# Mutating a minibinder against a Vgr OB-fold protein

The target is the bacterial Gp5/Type VI secretion system Vgr protein OB-fold domain-containing protein.

Target sequence: MTAALFDSVSRIARHEAAARSIAAIGVVVDVFDGTAEPPDHSVTVELRETGLVLPRVPIAVSALGHAATPGAGDLVVVVFADGDINAPVVIGSLYHADLAPPEHGDGDVVFALPAGAQDPAFRAVLRGGDPALTITMGAVELTADDTKLRVKSGDAEATVDSAGGGRIELTIGDASLTVTGRGDIAFKTSGKLSLQATDIEIKGDGAVTISAPQVKVN

Starting binder sequence: MFFSKYPYTPEEERKARAFARLLVEYLEKKVENDEPLNFREVYLYAVEKLGREEIYYYLFWQGQQVYLESGKSKRKLLDFYREYLAQ

In silico complex, binder last:
Amino acid sequence: MTAALFDSVSRIARHEAAARSIAAIGVVVDVFDGTAEPPDHSVTVELRETGLVLPRVPIAVSALGHAATPGAGDLVVVVFADGDINAPVVIGSLYHADLAPPEHGDGDVVFALPAGAQDPAFRAVLRGGDPALTITMGAVELTADDTKLRVKSGDAEATVDSAGGGRIELTIGDASLTVTGRGDIAFKTSGKLSLQATDIEIKGDGAVTISAPQVKVN
Amino acid sequence: MFFSKYPYTPEEERKARAFARLLVEYLEKKVENDEPLNFREVYLYAVEKLGREEIYYYLFWQGQQVYLESGKSKRKLLDFYREYLAQ
């Protein structure tokens, strides 16, 4: 009994010591990305507790096919494979008081770049509702849901909408081009409509109507 | 880790020895002046003097292990790089 109890305590102590070495928090010192030779996806990390500098630590990704490197000064979580300090992997980055997360709703998936910016240059939002996708970059906005795709840049807008039998529309101010599910095609402008081609053919099975204060024919 | 443990090529051997020489020079001053050692500063100095692609990262990492195992002895760390160069 005494020998068995001693063995049990010794085994617990060894387990506790191994567990204490499995993870650490660090600060990114240097970044090795896809512009390196050869291309890389790793960081050099200074561990906060020990001051140990782990060079060229690989960064785990949730699935192969994307790359996202932390920046210098970022706070990261490092794990050690099998508790081996020679086998570090960065598994994620941390927001903190000096690097806030982007605004996000409950259940949203948000990407905003650069990280921590109050007015990010790029923002993408995935939602389980309407609109299901929103992407903004300065004046450019793209939105999509299960019926409508919309792209806007300033006053310029393009939409593809399945509602109401379908509608495709390009607009800038008073100028527009529309195609409807009823088969109507319309060009509208308060300015100039110009057509230029090697050949222009205009045919109406019912009628062709031309109405203007002035019609000039060669 | 994603860096070579051994200088399998003449180029890798050149990098390893250049790095060790830099560390000996740096550490001699730290030991002589009894100045504190900060590995972030060592790393950034090596980047400045050699360039990040010219650092022999495994040898930098091994040095940190020697430093910790010796009870944070600057002298033992200096001796580690000197012994590497003596080979």

Every structure and every shift in binding described here comes from computation, not from experiment.

## 1. Y57D/E83R

Y57D/E83R scores far above the starting design and becomes the running best. Binder Y57, in helix 3, lies against target P55 and R56, and the much smaller aspartate keeps both contacts. Position 83, in helix 4, has no lasting contact with either side chain. A negative charge beside target R56 is a plausible source of the gain, although no salt bridge between them appears in this model and the two mutations are not tested separately.

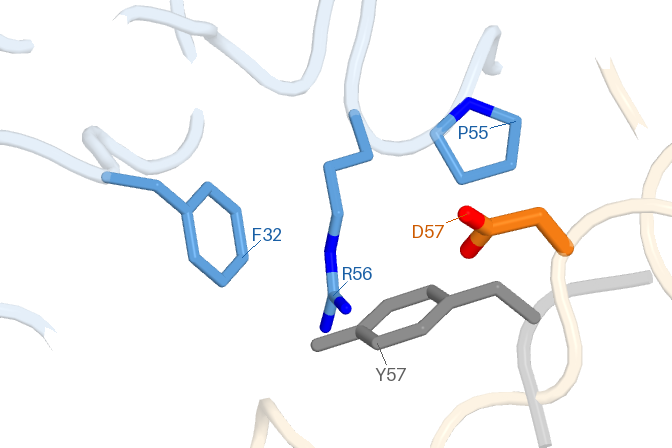
Y57D beside target F32, P55 and R56, with the old side chain in gray, the new one in orange and target residues in blue. Here and below, any dashes link polar atoms that lie close in one sampled model; only those that persist from model to model count as bonds in the text.

## 2. L50F/E53S

L50F/E53S is predicted to bind much more weakly than the running best and is dropped. Binder E53, in the loop before helix 3, rests on target F32 and forms a salt bridge with target R56, whereas serine only grazes that arginine. Position 50, in helix 2, stays off the target. Binder D57 picks up a bridge to R56, so the cost may lie in the lost F32 contact or in accommodating a phenylalanine within the binder.

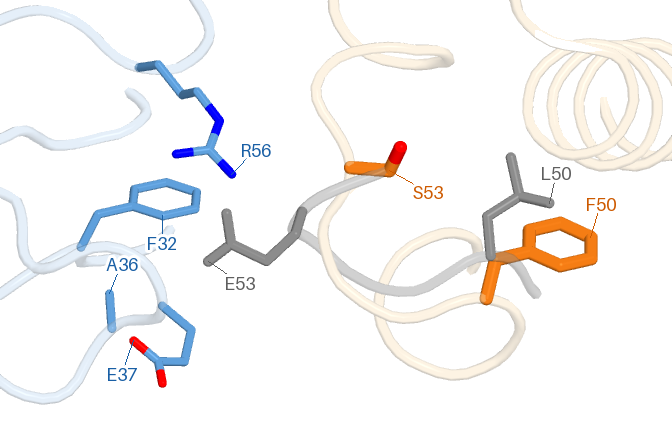
E53S and L50F, shown with target F32, A36, E37 and R56.

## 3. F3I/Y43F/Q62H

The triple mutant F3I/Y43F/Q62H scores far below the running best. Binder Y43, in helix 2, sits against target V29, D30, T44 and V53 and hydrogen-bonds to D30 and T44. Phenylalanine lacks the hydroxyl and loses both bonds, along with the V29 contact. In the N-terminal loop, F3I gives up target P55, N86 and P88, while Q62H in helix 3 loses a hydrogen bond to target N86. The binder shifts on the target, and any of these losses could contribute.

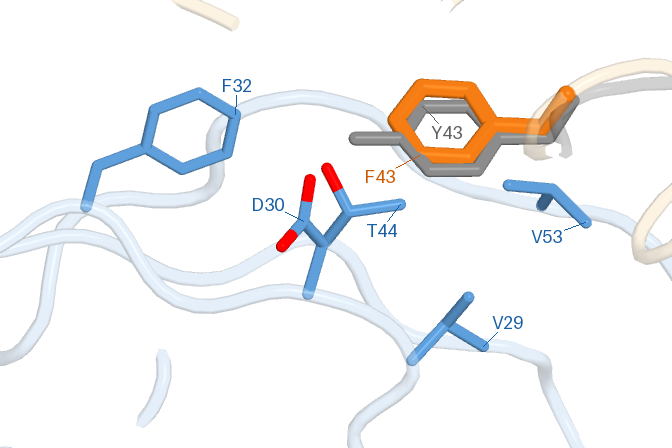
Y43F among target V29, D30, F32, T44 and V53.

## 4. Y43T/Q65V

Y43T/Q65V is predicted to be severely damaging. The mutant cannot be placed reliably on the target, so only the old contacts can guide us. Threonine has a hydroxyl but is probably too short to bring it to target D30 and T44 as tyrosine does. Binder Q65, in helix 3, touches target I85, and valine is both shorter and less suited to a helix.

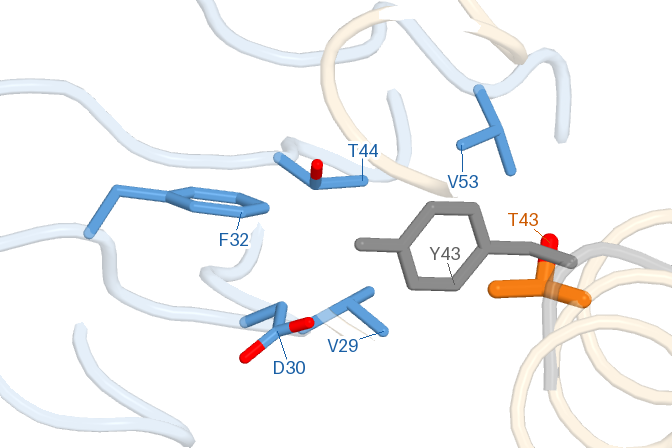
Y43T laid onto the earlier design's pose, near target V29, D30, F32, T44 and V53.

## 5. M1V/Q62F/Q64F

With M1V/Q62F/Q64F, the design falls far below the running best. Binder M1 only skims the target, but both helix 3 glutamines make hydrogen bonds: Q62 to target N86, and Q64 to the backbone of target V53. Phenylalanine side chains can make neither bond. That is a reasonable explanation, though the mutant has no dependable binding geometry in which to check it.

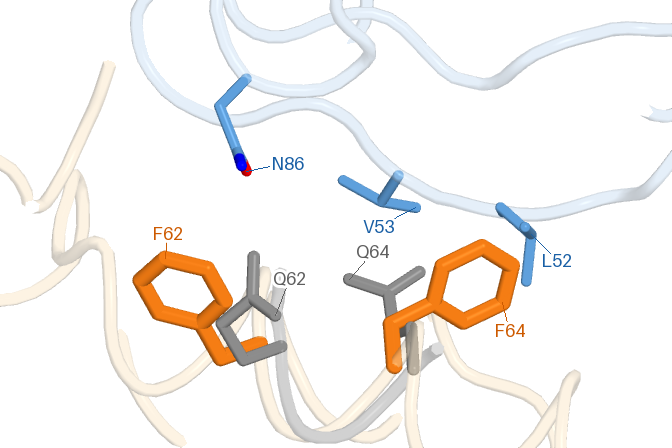
Q62F and Q64F superimposed on the earlier pose, with target L52, V53 and N86.

## 6. Y43F/E53Y

Y43F/E53Y is predicted to bind far more weakly. Its position on the target is uncertain, but the chemistry removed is clear: the hydroxyl that bonds to target D30 and T44, and the carboxylate that pairs with target R56. Both mutants containing Y43F fare badly, which suggests that the hydroxyl matters, although each carries other changes.

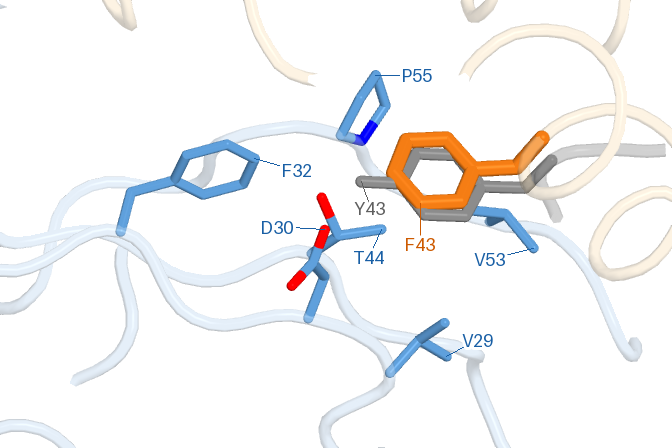
Y43F with target V29, D30, F32, T44, V53 and P55.

## 7. M1Y/F60D

The prediction for M1Y/F60D is that it is highly damaging, and no trustworthy complex emerges. In the running best, binder F60 in helix 3 covers target V53 and P55. Aspartate would put a charge against these nonpolar side chains, which is usually costly. M1Y adds a ring at a terminus that only brushes target D40, R56 and P58, and its share of the loss is unknown.

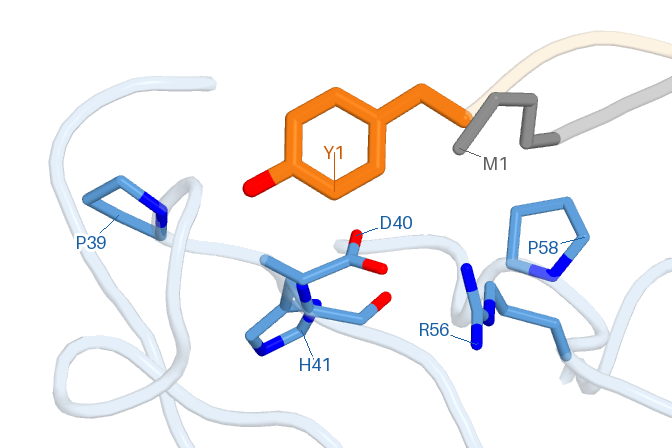
M1Y overlaid on the earlier pose, near target P39, D40, H41, R56 and P58.

## 8. E53D/E69K

E53D/E69K scores above the running best, and both mutations are carried forward. Shortening the binder's loop residue 53 removes its contact with target F32 and its salt bridge to target R56, which it now hardly reaches. Binder D57 forms a bridge to R56 instead, and binder M1 and W61 gain contacts with target P88 and P55, respectively.

Position 69, in helix 3, has no steady partner on the target before or after. The new pairing may help, but it also appears in mutants 2 and 3, so it cannot alone explain the improvement.

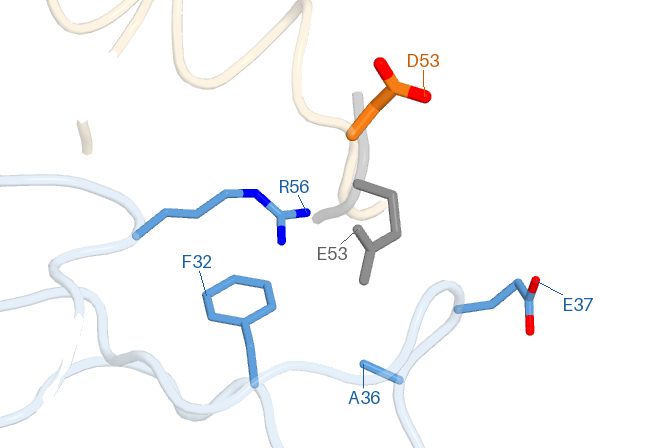
E53D next to target F32, A36, E37 and R56.

## 9. F3Y/Y43R/R52N

F3Y/Y43R/R52N scores far below the new running best. Binder R43 forms a salt bridge with target D30 but loses the tyrosine's hydrogen bonds and its packing against target V29 and V53. In the loop after helix 2, R52N trades a salt bridge to target D30 for a hydrogen bond. Binder Y3 actually gains contacts, including a hydrogen bond to the backbone of target P55. Since binder F39 and L44 also let go of target V53 and V29, poorer seating of helix 2 may outweigh those gains.

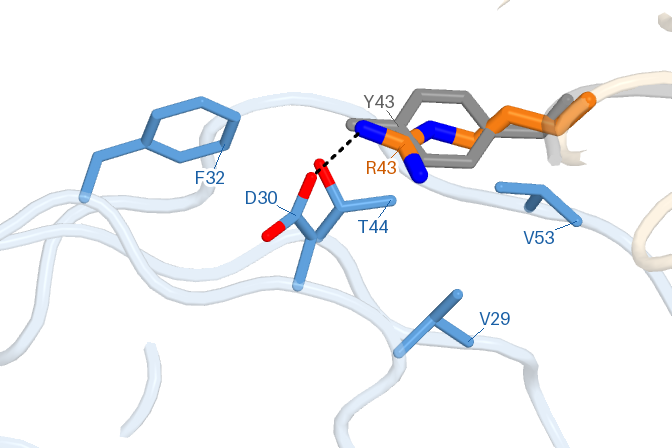
Y43R facing target V29, D30, F32, T44 and V53.

## 10. K5E/D57S

K5E/D57S is predicted to bind more weakly and is not kept. Serine at binder position 57 still touches target P55, but loses both the packing and the salt bridge with target R56. Position 5, in the N-terminal loop, makes no persistent contact with either charge. The simplest inference is that an acid at 57 is useful, though K5E could also contribute.

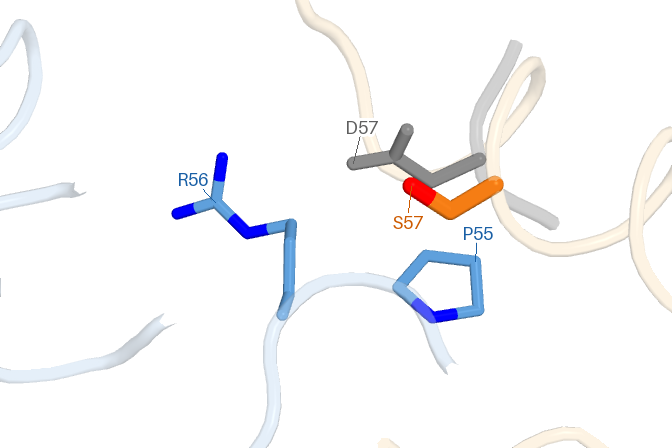
D57S alongside target P55 and R56.

## 11. R52Y/Q64F

Together, R52Y/Q64F are predicted to be very damaging, leaving the binder without a well-defined placement. Binder R52 lies on target F32 and pairs with target D30. Tyrosine might preserve the packing but cannot supply the charge. Q64F again removes the amide that bonds to the backbone of target V53, so both sites probably lose a polar anchor.

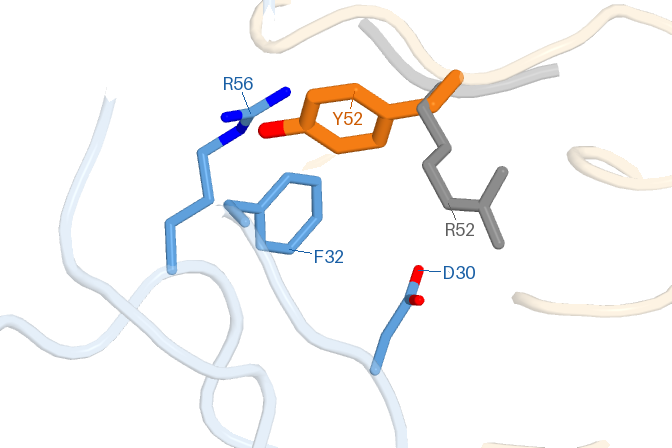
R52Y placed on the earlier pose, with target D30, F32 and R56.

## 12. Y43L/W61M

Much weaker binding is predicted for Y43L/W61M. Binder W61, in helix 3, spans target V53, L54, P55 and I85 and hydrogen-bonds to target N86. Methionine retains only L54 and P55. Leucine at 43 loses all of the tyrosine's partners and touches target P55 instead, as the binder moves and its R40 stops packing against target E46. Flexible or branched nonpolar side chains seem a poor substitute for this pair of hydrogen-bonding aromatics.

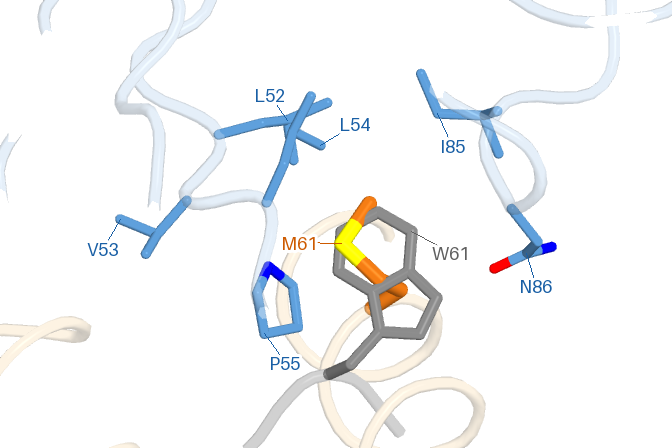
W61M amid target L52, V53, L54, P55, I85 and N86.

## 13. F2V/Y43L

F2V/Y43L scores far below the running best, with no convincing docked arrangement. Binder F2, in the N-terminal loop, contacts target P58 and A87, and valine offers less surface to do so. Leucine at 43 cannot hydrogen-bond to target D30 or T44. The mutant probably weakens two separate parts of the interface at once.

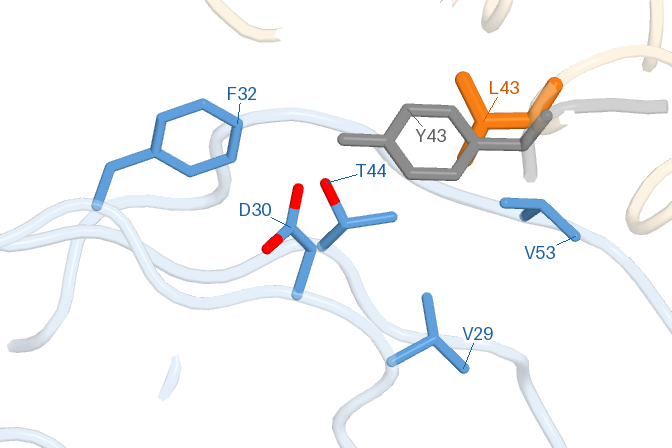
Y43L shown with target V29, D30, F32, T44 and V53.

## 14. Y43N/W61S

Y43N/W61S is predicted to be strongly damaging. Both new side chains can form hydrogen bonds, but neither has the reach or broad face of the ring it replaces. The modelled complex is too uncertain to read for contacts. Taken with mutant 12, the result suggests that this pair of binder positions needs size and polar groups together.

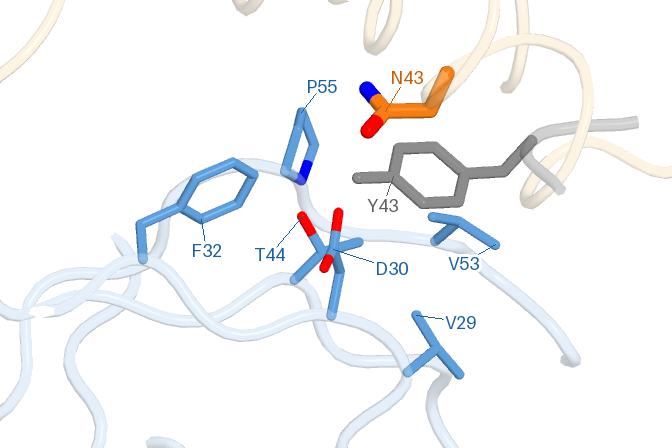
Y43N near target V29, D30, F32, T44, V53 and P55.

## 15. R40E/D57S

The R40E/D57S mutant is expected to bind far more weakly, and it finds no reliable orientation. Binder R40, in helix 2, leans on target V29 and forms a salt bridge with target E46, so glutamate would bring like charges together. D57S removes the bridge to target R56 as well. The drop exceeds that of mutant 10, which shares D57S, pointing to R40E without isolating it.

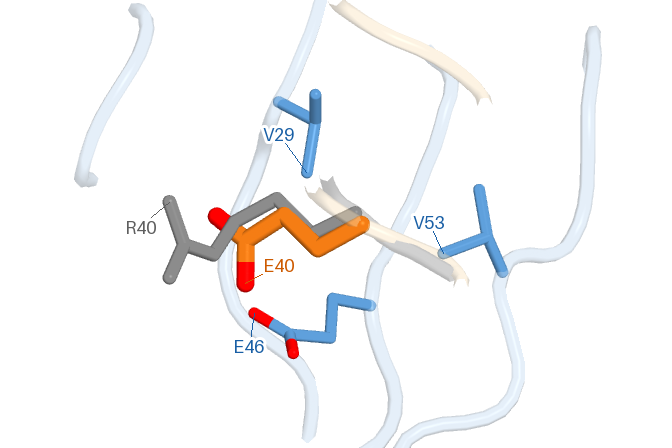
R40E mapped onto the earlier pose, beside target V29, E46 and V53.

## 16. Q64I/L68Y

Q64I/L68Y, both in helix 3, scores far below the running best. Isoleucine cannot reproduce the glutamine's hydrogen bond to the backbone of target V53, and tyrosine adds bulk where binder L68 just reaches target L52. There is no secure model of the new contacts. Still, every mutant with a nonpolar residue at 64 does badly, consistent with the exposed strand backbone needing a polar partner.

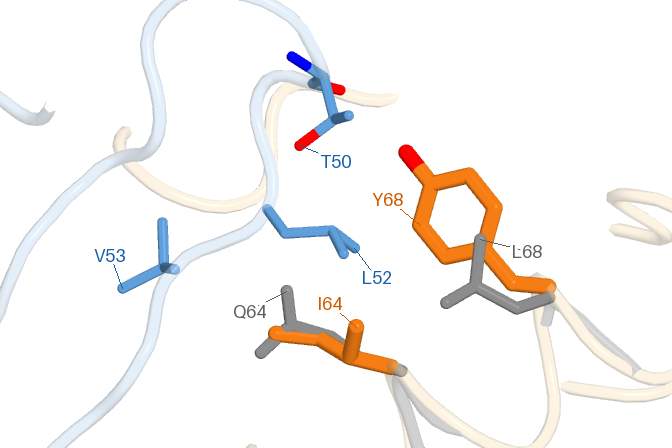
Q64I and L68Y set onto the earlier pose, with target T50, L52 and V53.

## 17. S4E/D53E

S4E/D53E is predicted to be damaging, and the running best stands. Restoring glutamate at binder position 53 restores its salt bridge with target R56, while position 4, in the N-terminal loop, remains without a steady contact. Binder R52 and W61 gain hydrogen bonds to the target backbone, although W61 leaves target P55. These contacts do not explain the decline.

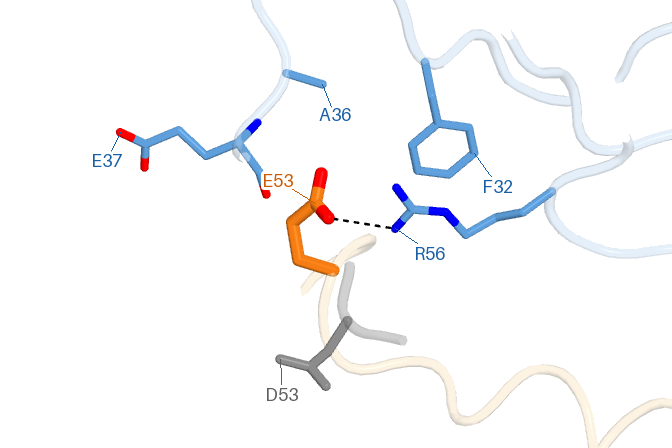
D53E shown with target F32, A36, E37 and R56.

## 18. E12F/V47K/E54K

E12F/V47K/E54K is predicted to bind more tightly, and all three mutations are kept. In helix 2, binder V47 scarcely reaches target D30, whereas lysine lies against it and forms a salt bridge. In helix 3, binder K54 makes fuller contact with target R56 than glutamate does, despite their like charges. Position 12, in helix 1, stays out of the interface.

Binder R52 also regains a hydrogen bond to the backbone of target V31, while binder Y43 loses touch with target V53. The added bridge to D30 is the most obvious benefit, but the credit belongs to the three mutations jointly.

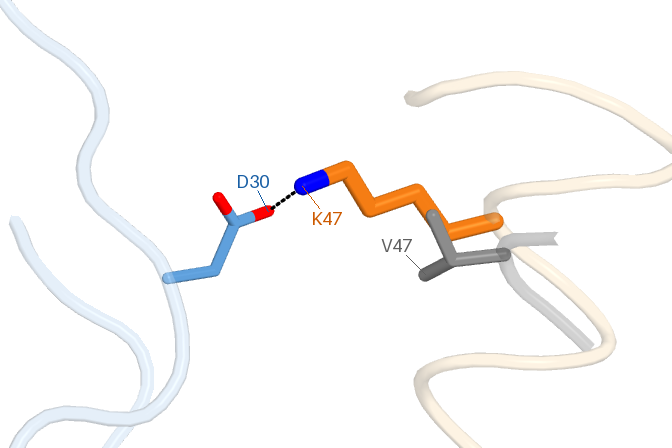
V47K beside target D30.

## The resulting design

The overall best is mutant 18, which carries E12F/V47K/E53D/E54K/Y57D/E69K/E83R relative to the start. It scores far above the starting design, and its interface is predicted with confidence.

Final binder sequence: MFFSKYPYTPEFERKARAFARLLVEYLEKKVENDEPLNFREVYLYAKEKLGRDKIYDYLFWQGQQVYLKSGKSKRKLLDFYRRYLAQ

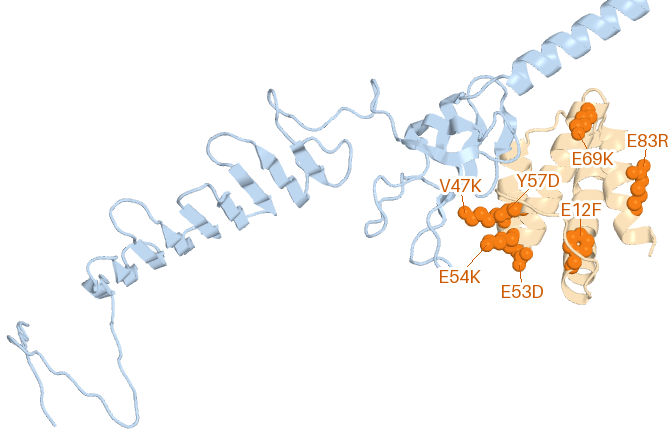
The whole final complex, with the target in pale blue, the binder in pale orange and side chains that differ from the start as orange spheres.

## What this target wants from a binder

The predictions favor side chains that combine packing with hydrogen bonding. Binder Y43 covers target V29 and bonds to D30 and T44. Binder W61 lies across target L52, L54, P55 and I85 and bonds to N86, and binder Q64 meets the backbone of target V53. Nonpolar support comes from binder F60 on target V53, binder L44 on target V29, and the binder's first three residues around target P55, P58 and P88.

They also favor well-placed complementary charges: binder R40 opposite target E46, binder K47 and R52 around target D30, and binder D57 beside target R56. An extra salt bridge is no guarantee, however, since the best design has aspartate at 53 even though glutamate pairs with target R56.

Because every mutant combines changes, these preferences remain inferences. On that basis, the predictions argue against replacing binder Y43, even with phenylalanine, shrinking W61, making position 64 nonpolar, putting an acid at 60, or removing or reversing the charges at 40, 52 and 57.